# Reading a nanobody interface, one mutation at a time

The target was an HMA domain-containing protein from Poaceae, the grasses.

Target sequence: MLQQKIVIQLSMSCDKSRSKALTLAARAAGVTSMGITGDGRDQLEVVGDGVDPVCLVSCLRKKLGHAQII

Starting nanobody, numbered sequentially along the chain: QVQLVESGGGLVQAGGSLRLSCAASGITFSDFDLGWYRQAPGKERELVAGITRSGDKAYYADSVKGRFTISRDNAKNTVYLQMNSLKPEDTAVYYCAAIDEDDDDPKYWGQGTQVTVSS

Structure prediction before any mutation:
């Protein structure tokens, strides 16, 4: 079983942005776990199988502004 | 009329546990993601834990991961928060929230239940 780990840098580090990022990640197809990481608490880490990282980033950008895979 | 009613809060010593419950009415419960938020005095309301409408995925604030567990029972229209290894920093009013499947922000809020963790 191949698992993907995707870390996405978010532009905002407020409680509202973290909450939205988690909610959106939880709804994404293939995602099995998600969490906030990084020293600034501004990175979304997702783990899954069959995750489309471009689609996830596009959704995050639509709702939250800047988002970038790192 | 939509109602979310929290229960299970109280005073507990550090290291202890509490189980919060939130009973929902006036919505189609299975259409909503559910979340627990908390607000300490002088701070913003913050997400603690969330669970998808099917219950297949749960997510947590980094500060509570590994200590708290969210679950839901769609047959009882109830969402739960099991809080273990409580710390004084967990002291807050805890709110149940329902998030519409088309939105990423809570649509409905409960009135809150106080959790106080003494050292």
């Amino acid at each position: 079983m191949l698992q993907q780990k995707i870390v996405i840098q978010l532009s905002m580090s407020c409680d509202k942005s973290r909450s939205k990022a988690l909610t959106l990640a939880a709804r994404a197809a293939g995602v099995t776990s998600m969490g906030i990481t990084g020293d600034g608490r501004d990175q979304l880490e997702v783990v899954g199988d069959g995750v489309d990282p471009v689609c996830l980033v596009s959704c995050l950008r639509k709702k939250l502004g800047h988002a970038q895979i790192i | 009329q939509v109602q979310l009613v929290e229960s299970g809060g109280g005073l507990v010593q550090a290291g202890g546990s509490l189980r919060l419950s939130c009973a929902a009415s006036g919505i189609t419960f299975s259409d909503f993601d559910l979340g627990w938020y908390r607000q300490a005095p002088g701070k913003e309301r913050e997400l603690v834990a969330g669970i998808t409408r099917s219950g297949d995925k749960a997510y947590y604030a980094d500060s509570v991961k590994g200590r708290f567990t969210i679950s839901r029972d769609n047959a009882k229209n109830t969402v739960y928060l099991q809080m273990n290894s409580l710390k004084p920093e967990d002291t807050a009013v805890y709110y149940c929230a329902a998030i519409d499947e088309d939105d990423d922000d809570p649509k409905y809020w409960g009135q809150g239940t106080q959790v106080t963790v003494s050292s």

Every structure and every outcome below was computed by a structure prediction model, and none has been checked by experiment.

## The CDR2 tyrosine and the acidic CDR3

The first candidate carried two CDR2 mutations, T52D and Y59H. Owing to T52D and Y59H, the complex was predicted to weaken greatly, and the parent sequence stayed as it was. In the parent, the binder's T52 rested against target A26, while Y59 lay against L22, T23, A26 and M34 and hydrogen-bonded to T23. The model could not place the mutated complex with confidence, so its new contacts are unknown. Histidine is smaller and more polar than tyrosine, and probably filled this largely nonpolar site less well.

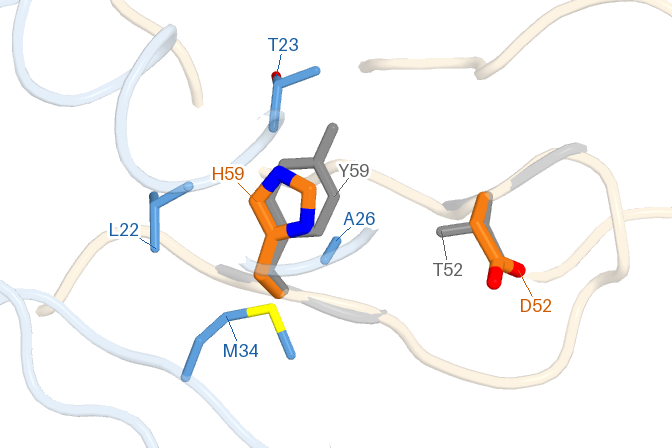
Close-up of binder mutations Y59H and T52D laid onto the earlier pose, with old side chains gray, new ones orange, and target residues L22, T23, A26 and M34 blue. Each close-up shows one of several predicted models, with close polar atoms joined by dashes; only those that persist from model to model count as bonds in the text.

The next candidate changed one CDR3 residue, D104E. So, the D104E variant versus the parent sequence: the variant was predicted to bind tighter, and it became the new parent. D104 had touched only target K20. E104 reached K20, T23, L24 and K63, and formed salt bridges with R27 and K63. The likely reason is length: glutamate keeps aspartate's negative charge on a longer side chain.

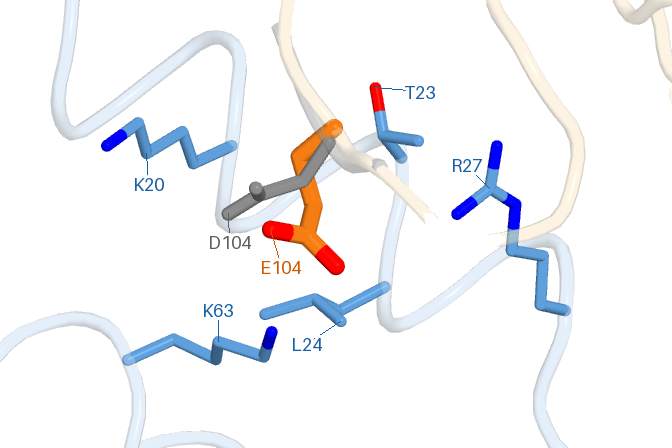
Close-up of binder mutation D104E near target residues K20, T23, L24, R27 and K63.

Three mutations followed together: D33K in CDR1, K57R in CDR2 and D105E in CDR3. They made predicted binding much weaker, and the parent was kept. Before the change, D33 paired with target R27, D105 paired with K20, and the K57 side chain hydrogen-bonded to the backbone of A26, A28 and V31. No reliable structure came back. D33K put a positive charge where a negative one had faced R27, so repulsion may have contributed, but the three effects cannot be separated.

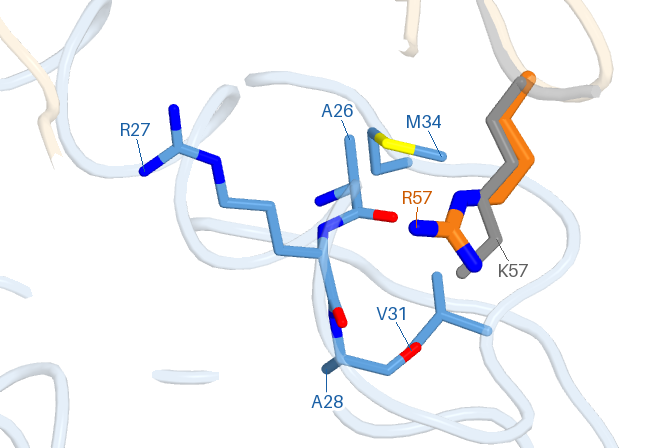
Close-up of binder mutation K57R laid onto the earlier pose, near target residues A26, R27, A28, V31 and M34.

Another candidate combined Y59R in CDR2 with I99T and D105E in CDR3. With these three, predicted binding came out much weaker than for the parent sequence, which was retained. Y59 had its nonpolar contacts to lose, and D105 its salt bridge with target K20; I99 had only grazed R27. Again the model gave no dependable placement. Arginine at 59 would set a charge among mostly nonpolar neighbors, a plausible part of the problem.

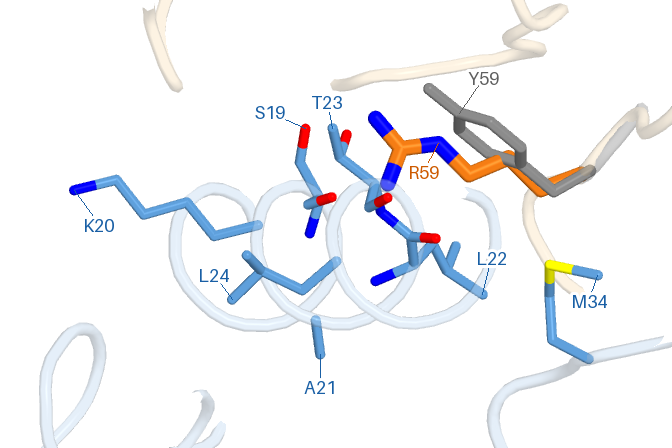
Close-up of binder mutation Y59R laid onto the earlier pose, near target residues S19, K20, A21, L22, T23, L24 and M34.

Next came D100S and E104D, both in CDR3. Owing to D100S and E104D, the complex was predicted to weaken, and neither was carried forward. S100 kept its backbone hydrogen bond to target R27. D104, however, touched only K20, without the salt bridges to R27 and K63, and neighboring E101 lost its backbone hydrogen bond to R27. Since E104D simply undid the earlier gain, the shorter acid probably explains at least part of the drop; the share due to D100S is unknown.

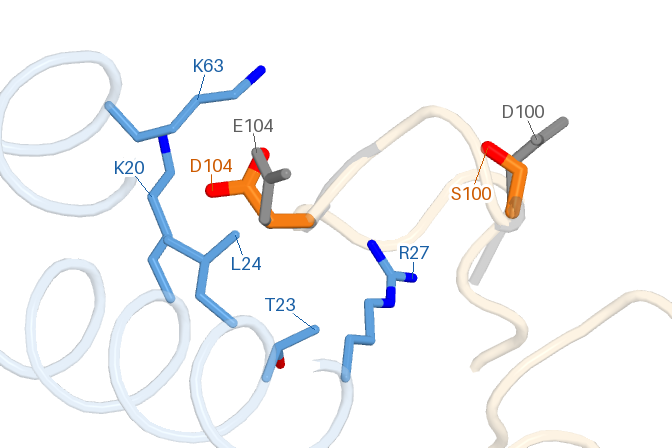
Close-up of binder mutations E104D and D100S near target residues K20, T23, L24, R27 and K63.

## Position 57 and its neighbors

K57M, in CDR2, was tested alone. So, the K57M variant versus the parent sequence: the variant was predicted to bind weaker, and K57 stayed. The lysine side chain had hydrogen-bonded to the backbone of target A26, A28 and V31. Methionine instead lay against A26, V31, T32 and M34. The added nonpolar contact apparently did not repay the lost hydrogen bonds, which methionine cannot form.

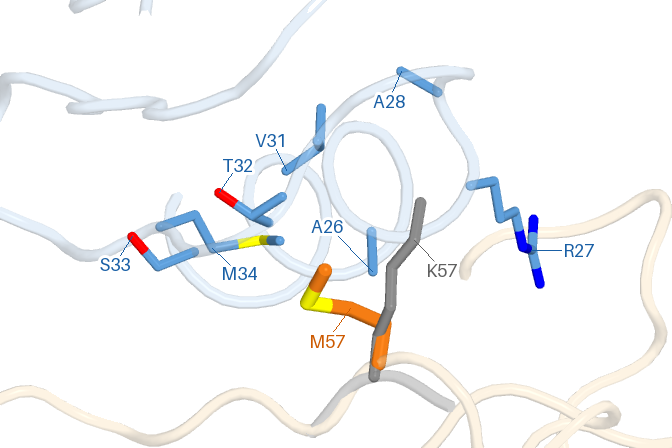
Close-up of binder mutation K57M near target residues A26, R27, A28, V31, T32, S33 and M34.

The same K57M then returned with D33Q in CDR1 and G55Y in CDR2. D33Q, G55Y and K57M together made predicted binding stronger, and all three entered the parent. Q33 gave up D33's salt bridge with target R27 but hydrogen-bonded to R27 and, through its side chain, to the backbone of T23. M57 touched A26, V31 and T32, while Y55 had no steady contact of its own. Elsewhere, binder E44 and L47 gained hydrogen bonds to K16 and S19, D62 gained contact with I36, and Y59 lost its hydrogen bond to T23. Because K57M alone had looked harmful, its partners probably changed the balance, but which one mattered is unresolved.

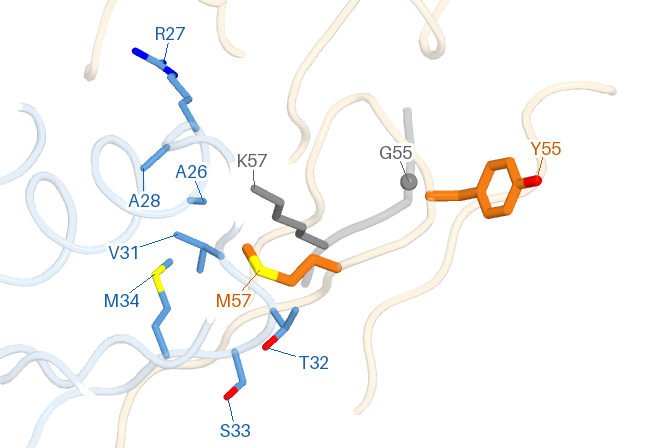
Close-up of binder mutations K57M and G55Y near target residues A26, R27, A28, V31, T32, S33 and M34.

## CDR3 against the target's basic side chains

D103L was a single CDR3 mutation. With D103L, predicted binding came out much weaker than for the parent sequence, so D103 remained. Leucine kept the backbone hydrogen bond to target R27, and binder E104 even gained a salt bridge with K20. But hydrogen bonds from Q33 and D100 to R27 disappeared, as did one from K65 to the backbone of M34. Losing a negative charge close to R27 may be one cause.

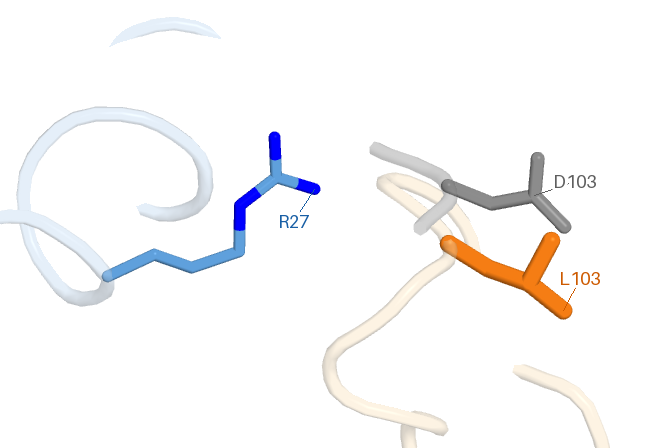
Close-up of binder mutation D103L near target residue R27.

T52K in CDR2 was then joined by D102A and D103Q in CDR3. Owing to T52K, D102A and D103Q, the complex was predicted to weaken greatly, and the parent was unchanged. K52 looked productive locally: it stayed against target A26 and hydrogen-bonded to the backbone of A26 and A28. Q103 kept its backbone hydrogen bond to R27, yet Q33, K65 and D100 lost the same hydrogen bonds as with D103L. Removing two acids near basic R27 and K63 may have outweighed the gain at 52.

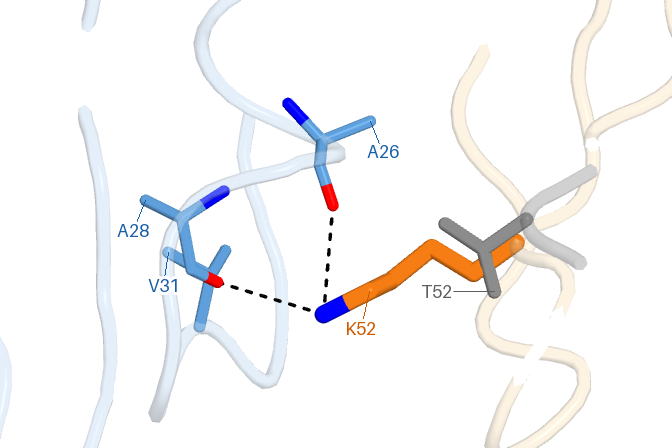
Close-up of binder mutation T52K near target residues A26, A28 and V31.

The following candidate paired Y59F in CDR2 with E104Y in CDR3. So, the Y59F and E104Y variant versus the parent sequence: the variant was predicted to bind much weaker, and it was dropped. F59 preserved the contacts with target L22, T23, A26 and M34. Y104 touched T23, L24, R27 and K63, but lost E104's salt bridge with K63 and its contact with K20; Q33 also lost its hydrogen bond to the T23 backbone. The missing negative charge at 104 is a likely contributor, though the pair was not separated.

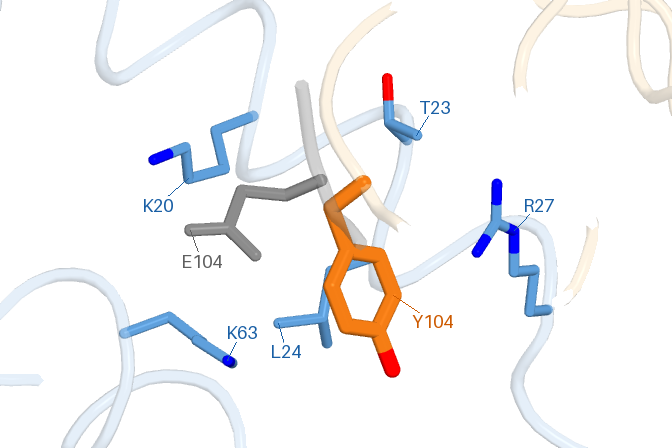
Close-up of binder mutation E104Y near target residues K20, T23, L24, R27 and K63.

D100S came back, this time with D105A, also in CDR3. The two made predicted binding much weaker, and the parent sequence held. D100 had offered a backbone hydrogen bond to target R27, and D105 a salt bridge to K20. The model settled on no trustworthy arrangement. Alanine cannot pair with K20, which may have hurt, although D100S could have contributed too.

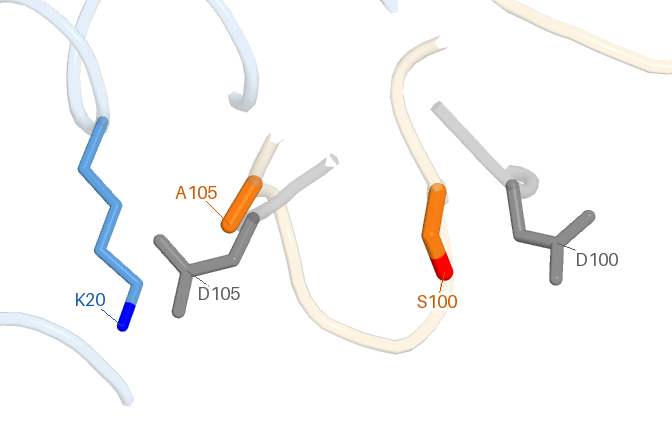
Close-up of binder mutations D100S and D105A near target residue K20.

T52S and Y59K in CDR2 were combined with D105E in CDR3. With T52S, Y59K and D105E, predicted binding came out much weaker than for the parent sequence, and none was adopted. T52 had touched target A26, Y59 had covered L22, T23, A26 and M34, and D105 had paired with K20. The new complex could not be positioned reliably. Y59K would place a charged side chain among largely nonpolar contacts, a reasonable suspect but not an isolated one.

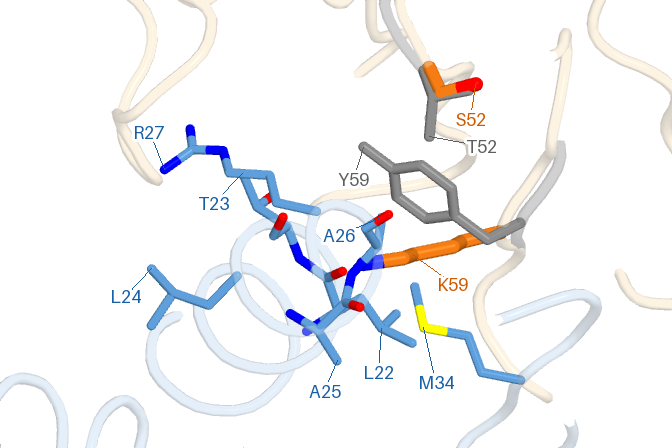
Close-up of binder mutations Y59K and T52S laid onto the earlier pose, near target residues L22, T23, L24, A25, A26, R27 and M34.

## Position 52 and the surrounding loops

F29L in CDR1 and T52N in CDR2 were tried together. Owing to F29L and T52N, the complex was predicted to strengthen, and both joined the parent. Position 29 had no steady target contact before or after. N52 kept T52's contact with target A26 and added a side-chain hydrogen bond to its backbone, as asparagine's polar amide allows. Binder Y55 also gained a hydrogen bond to the V31 backbone and E101 a contact with R27, while Y59 lost its contact with T23.

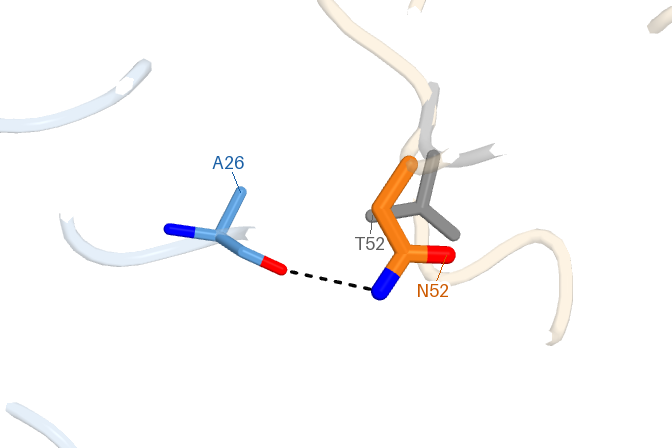
Close-up of binder mutation T52N near target residue A26.

Two CDR3 mutations came next, E101D and D103Y. So, the E101D and D103Y variant versus the parent sequence: the variant was predicted to bind weaker, and the parent stood. D101 kept its backbone hydrogen bond to target R27 and gained a salt bridge there. Y103, though, lost its own backbone hydrogen bond to R27, as did D100; Q33 also let go of R27, and E104 of K20. Replacing the acid at 103 with a bulky neutral ring may have cost more than the new salt bridge returned.

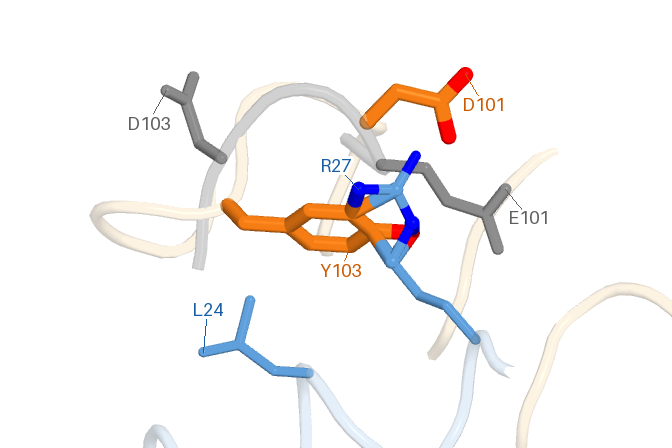
Close-up of binder mutations E101D and D103Y near target residues L24 and R27.

Q33S in CDR1, N52Y in CDR2 and E101W in CDR3 formed another triple. Together they made predicted binding much weaker, and the parent was left alone. Q33 had hydrogen-bonded to target R27 and the T23 backbone, N52 to the A26 backbone, and E101 to R27 through its own backbone. No confident structure emerged to show what replaced these. E101W removed a negative charge beside R27, one possible factor among three.

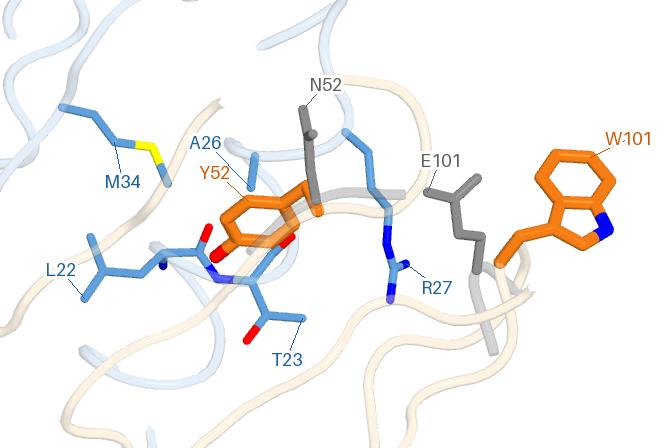
Close-up of binder mutations N52Y and E101W laid onto the earlier pose, near target residues L22, T23, A26, R27 and M34.

A further triple joined Q33E in CDR1 to D100A and D103E in CDR3. With Q33E, D100A and D103E, predicted binding came out much weaker than for the parent sequence, which was kept. E33 formed a salt bridge with target R27 but lost Q33's hydrogen bond to the T23 backbone. E103 kept its backbone hydrogen bond to R27; A100 did not. N52 and Y55 also lost contacts with A26 and V31. One new charged pair apparently could not offset these losses, and no single mutation can be blamed.

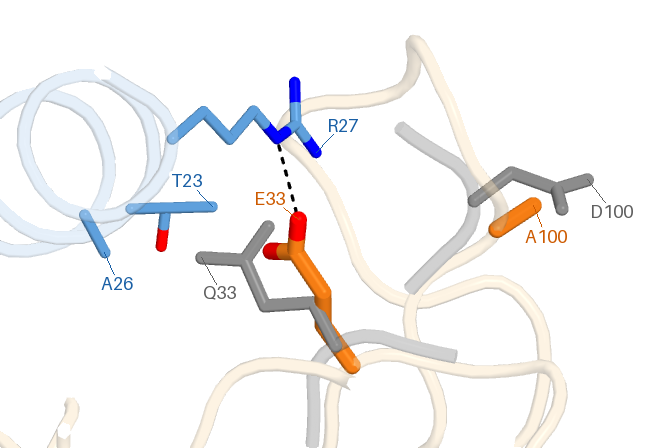
Close-up of binder mutations Q33E and D100A near target residues T23, A26 and R27.

N52T restored the original CDR2 threonine while leaving L29 in place. Owing to N52T, the complex was predicted to weaken, so N52 stayed. T52 still touched target A26 but lacked asparagine's hydrogen bond to its backbone, and E101 lost its contact with R27. This single change supports a real contribution from N52 to the earlier gain, probably through that hydrogen bond. It leaves the effect of F29L open.

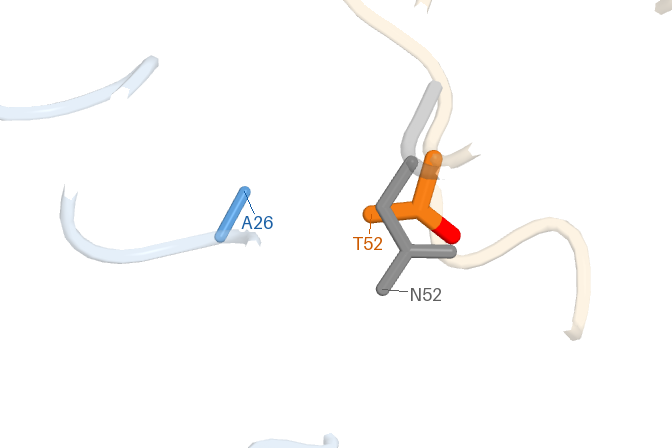
Close-up of binder mutation N52T near target residue A26.

Q33D in CDR1 was combined with I99D and E104Q in CDR3. So, the Q33D, I99D and E104Q variant versus the parent sequence: the variant was predicted to bind weaker, and the parent did not change. D33 made only slight contact with target R27, and D99 lost I99's contact with T23. Q104 gained a backbone hydrogen bond to K20 but lost E104's salt bridge with K63, as expected for a neutral side chain. D100 and D103 also lost backbone hydrogen bonds to R27. The three contributions remain tangled.

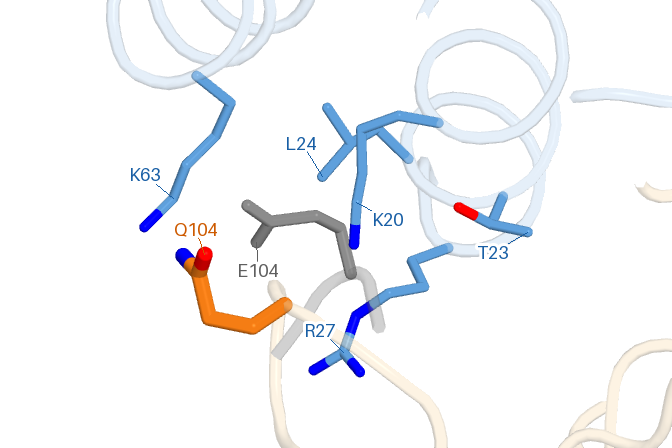
Close-up of binder mutation E104Q near target residues K20, T23, L24, R27 and K63.

The best design overall therefore carried F29L, D33Q, T52N, G55Y, K57M and D104E, and was predicted to bind far more strongly than the starting nanobody.

Final nanobody sequence: QVQLVESGGGLVQAGGSLRLSCAASGITLSDFQLGWYRQAPGKERELVAGINRSYDMAYYADSVKGRFTISRDNAKNTVYLQMNSLKPEDTAVYYCAAIDEDDEDPKYWGQGTQVTVSS

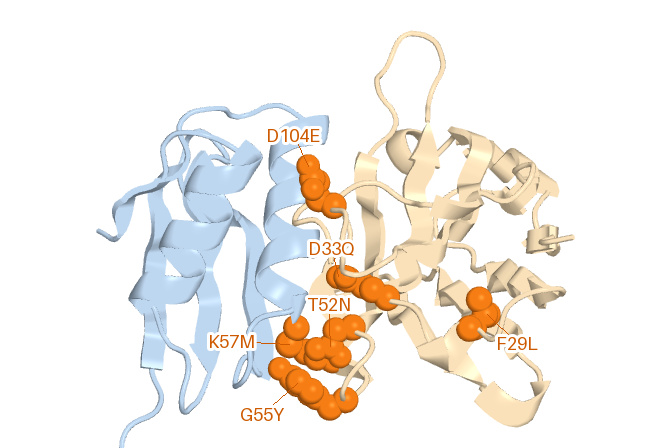
The whole final complex, with the target pale blue, the nanobody pale orange, and the side chains that differ from the start shown as orange spheres.

## What this target wants from a binder

The predictions favored an acidic CDR3 facing the target's basic K20, R27 and K63. At 104, glutamate was the best choice seen: aspartate was too short to make the same contacts, and tyrosine and glutamine did worse in combinations. At 103, aspartate was worth keeping, since leucine alone was costly; glutamine, tyrosine and glutamate also failed, but in company. D105 paired with K20, and every candidate that changed it did poorly, though never by that change alone.

In CDR2, position 59 favored a large aromatic side chain against L22, A26 and M34. Histidine, arginine and lysine appeared only in failed combinations, and phenylalanine kept the contacts but was never tested alone. Position 52 favored a small polar side chain able to hydrogen-bond to the A26 backbone, with asparagine better than threonine. Position 57 depended on context: methionine hurt alone but belonged to a successful trio with Q33 and Y55.

In CDR1, glutamine at 33 could serve both R27 and the T23 backbone. Lysine, serine, glutamate and aspartate all appeared there in weaker combinations, so their separate effects are uncertain.

The predictions advise against stripping acids from CDR3, placing charge at 59, or judging a mutation by one new contact: several candidates gained a salt bridge or hydrogen bond and still came out weaker.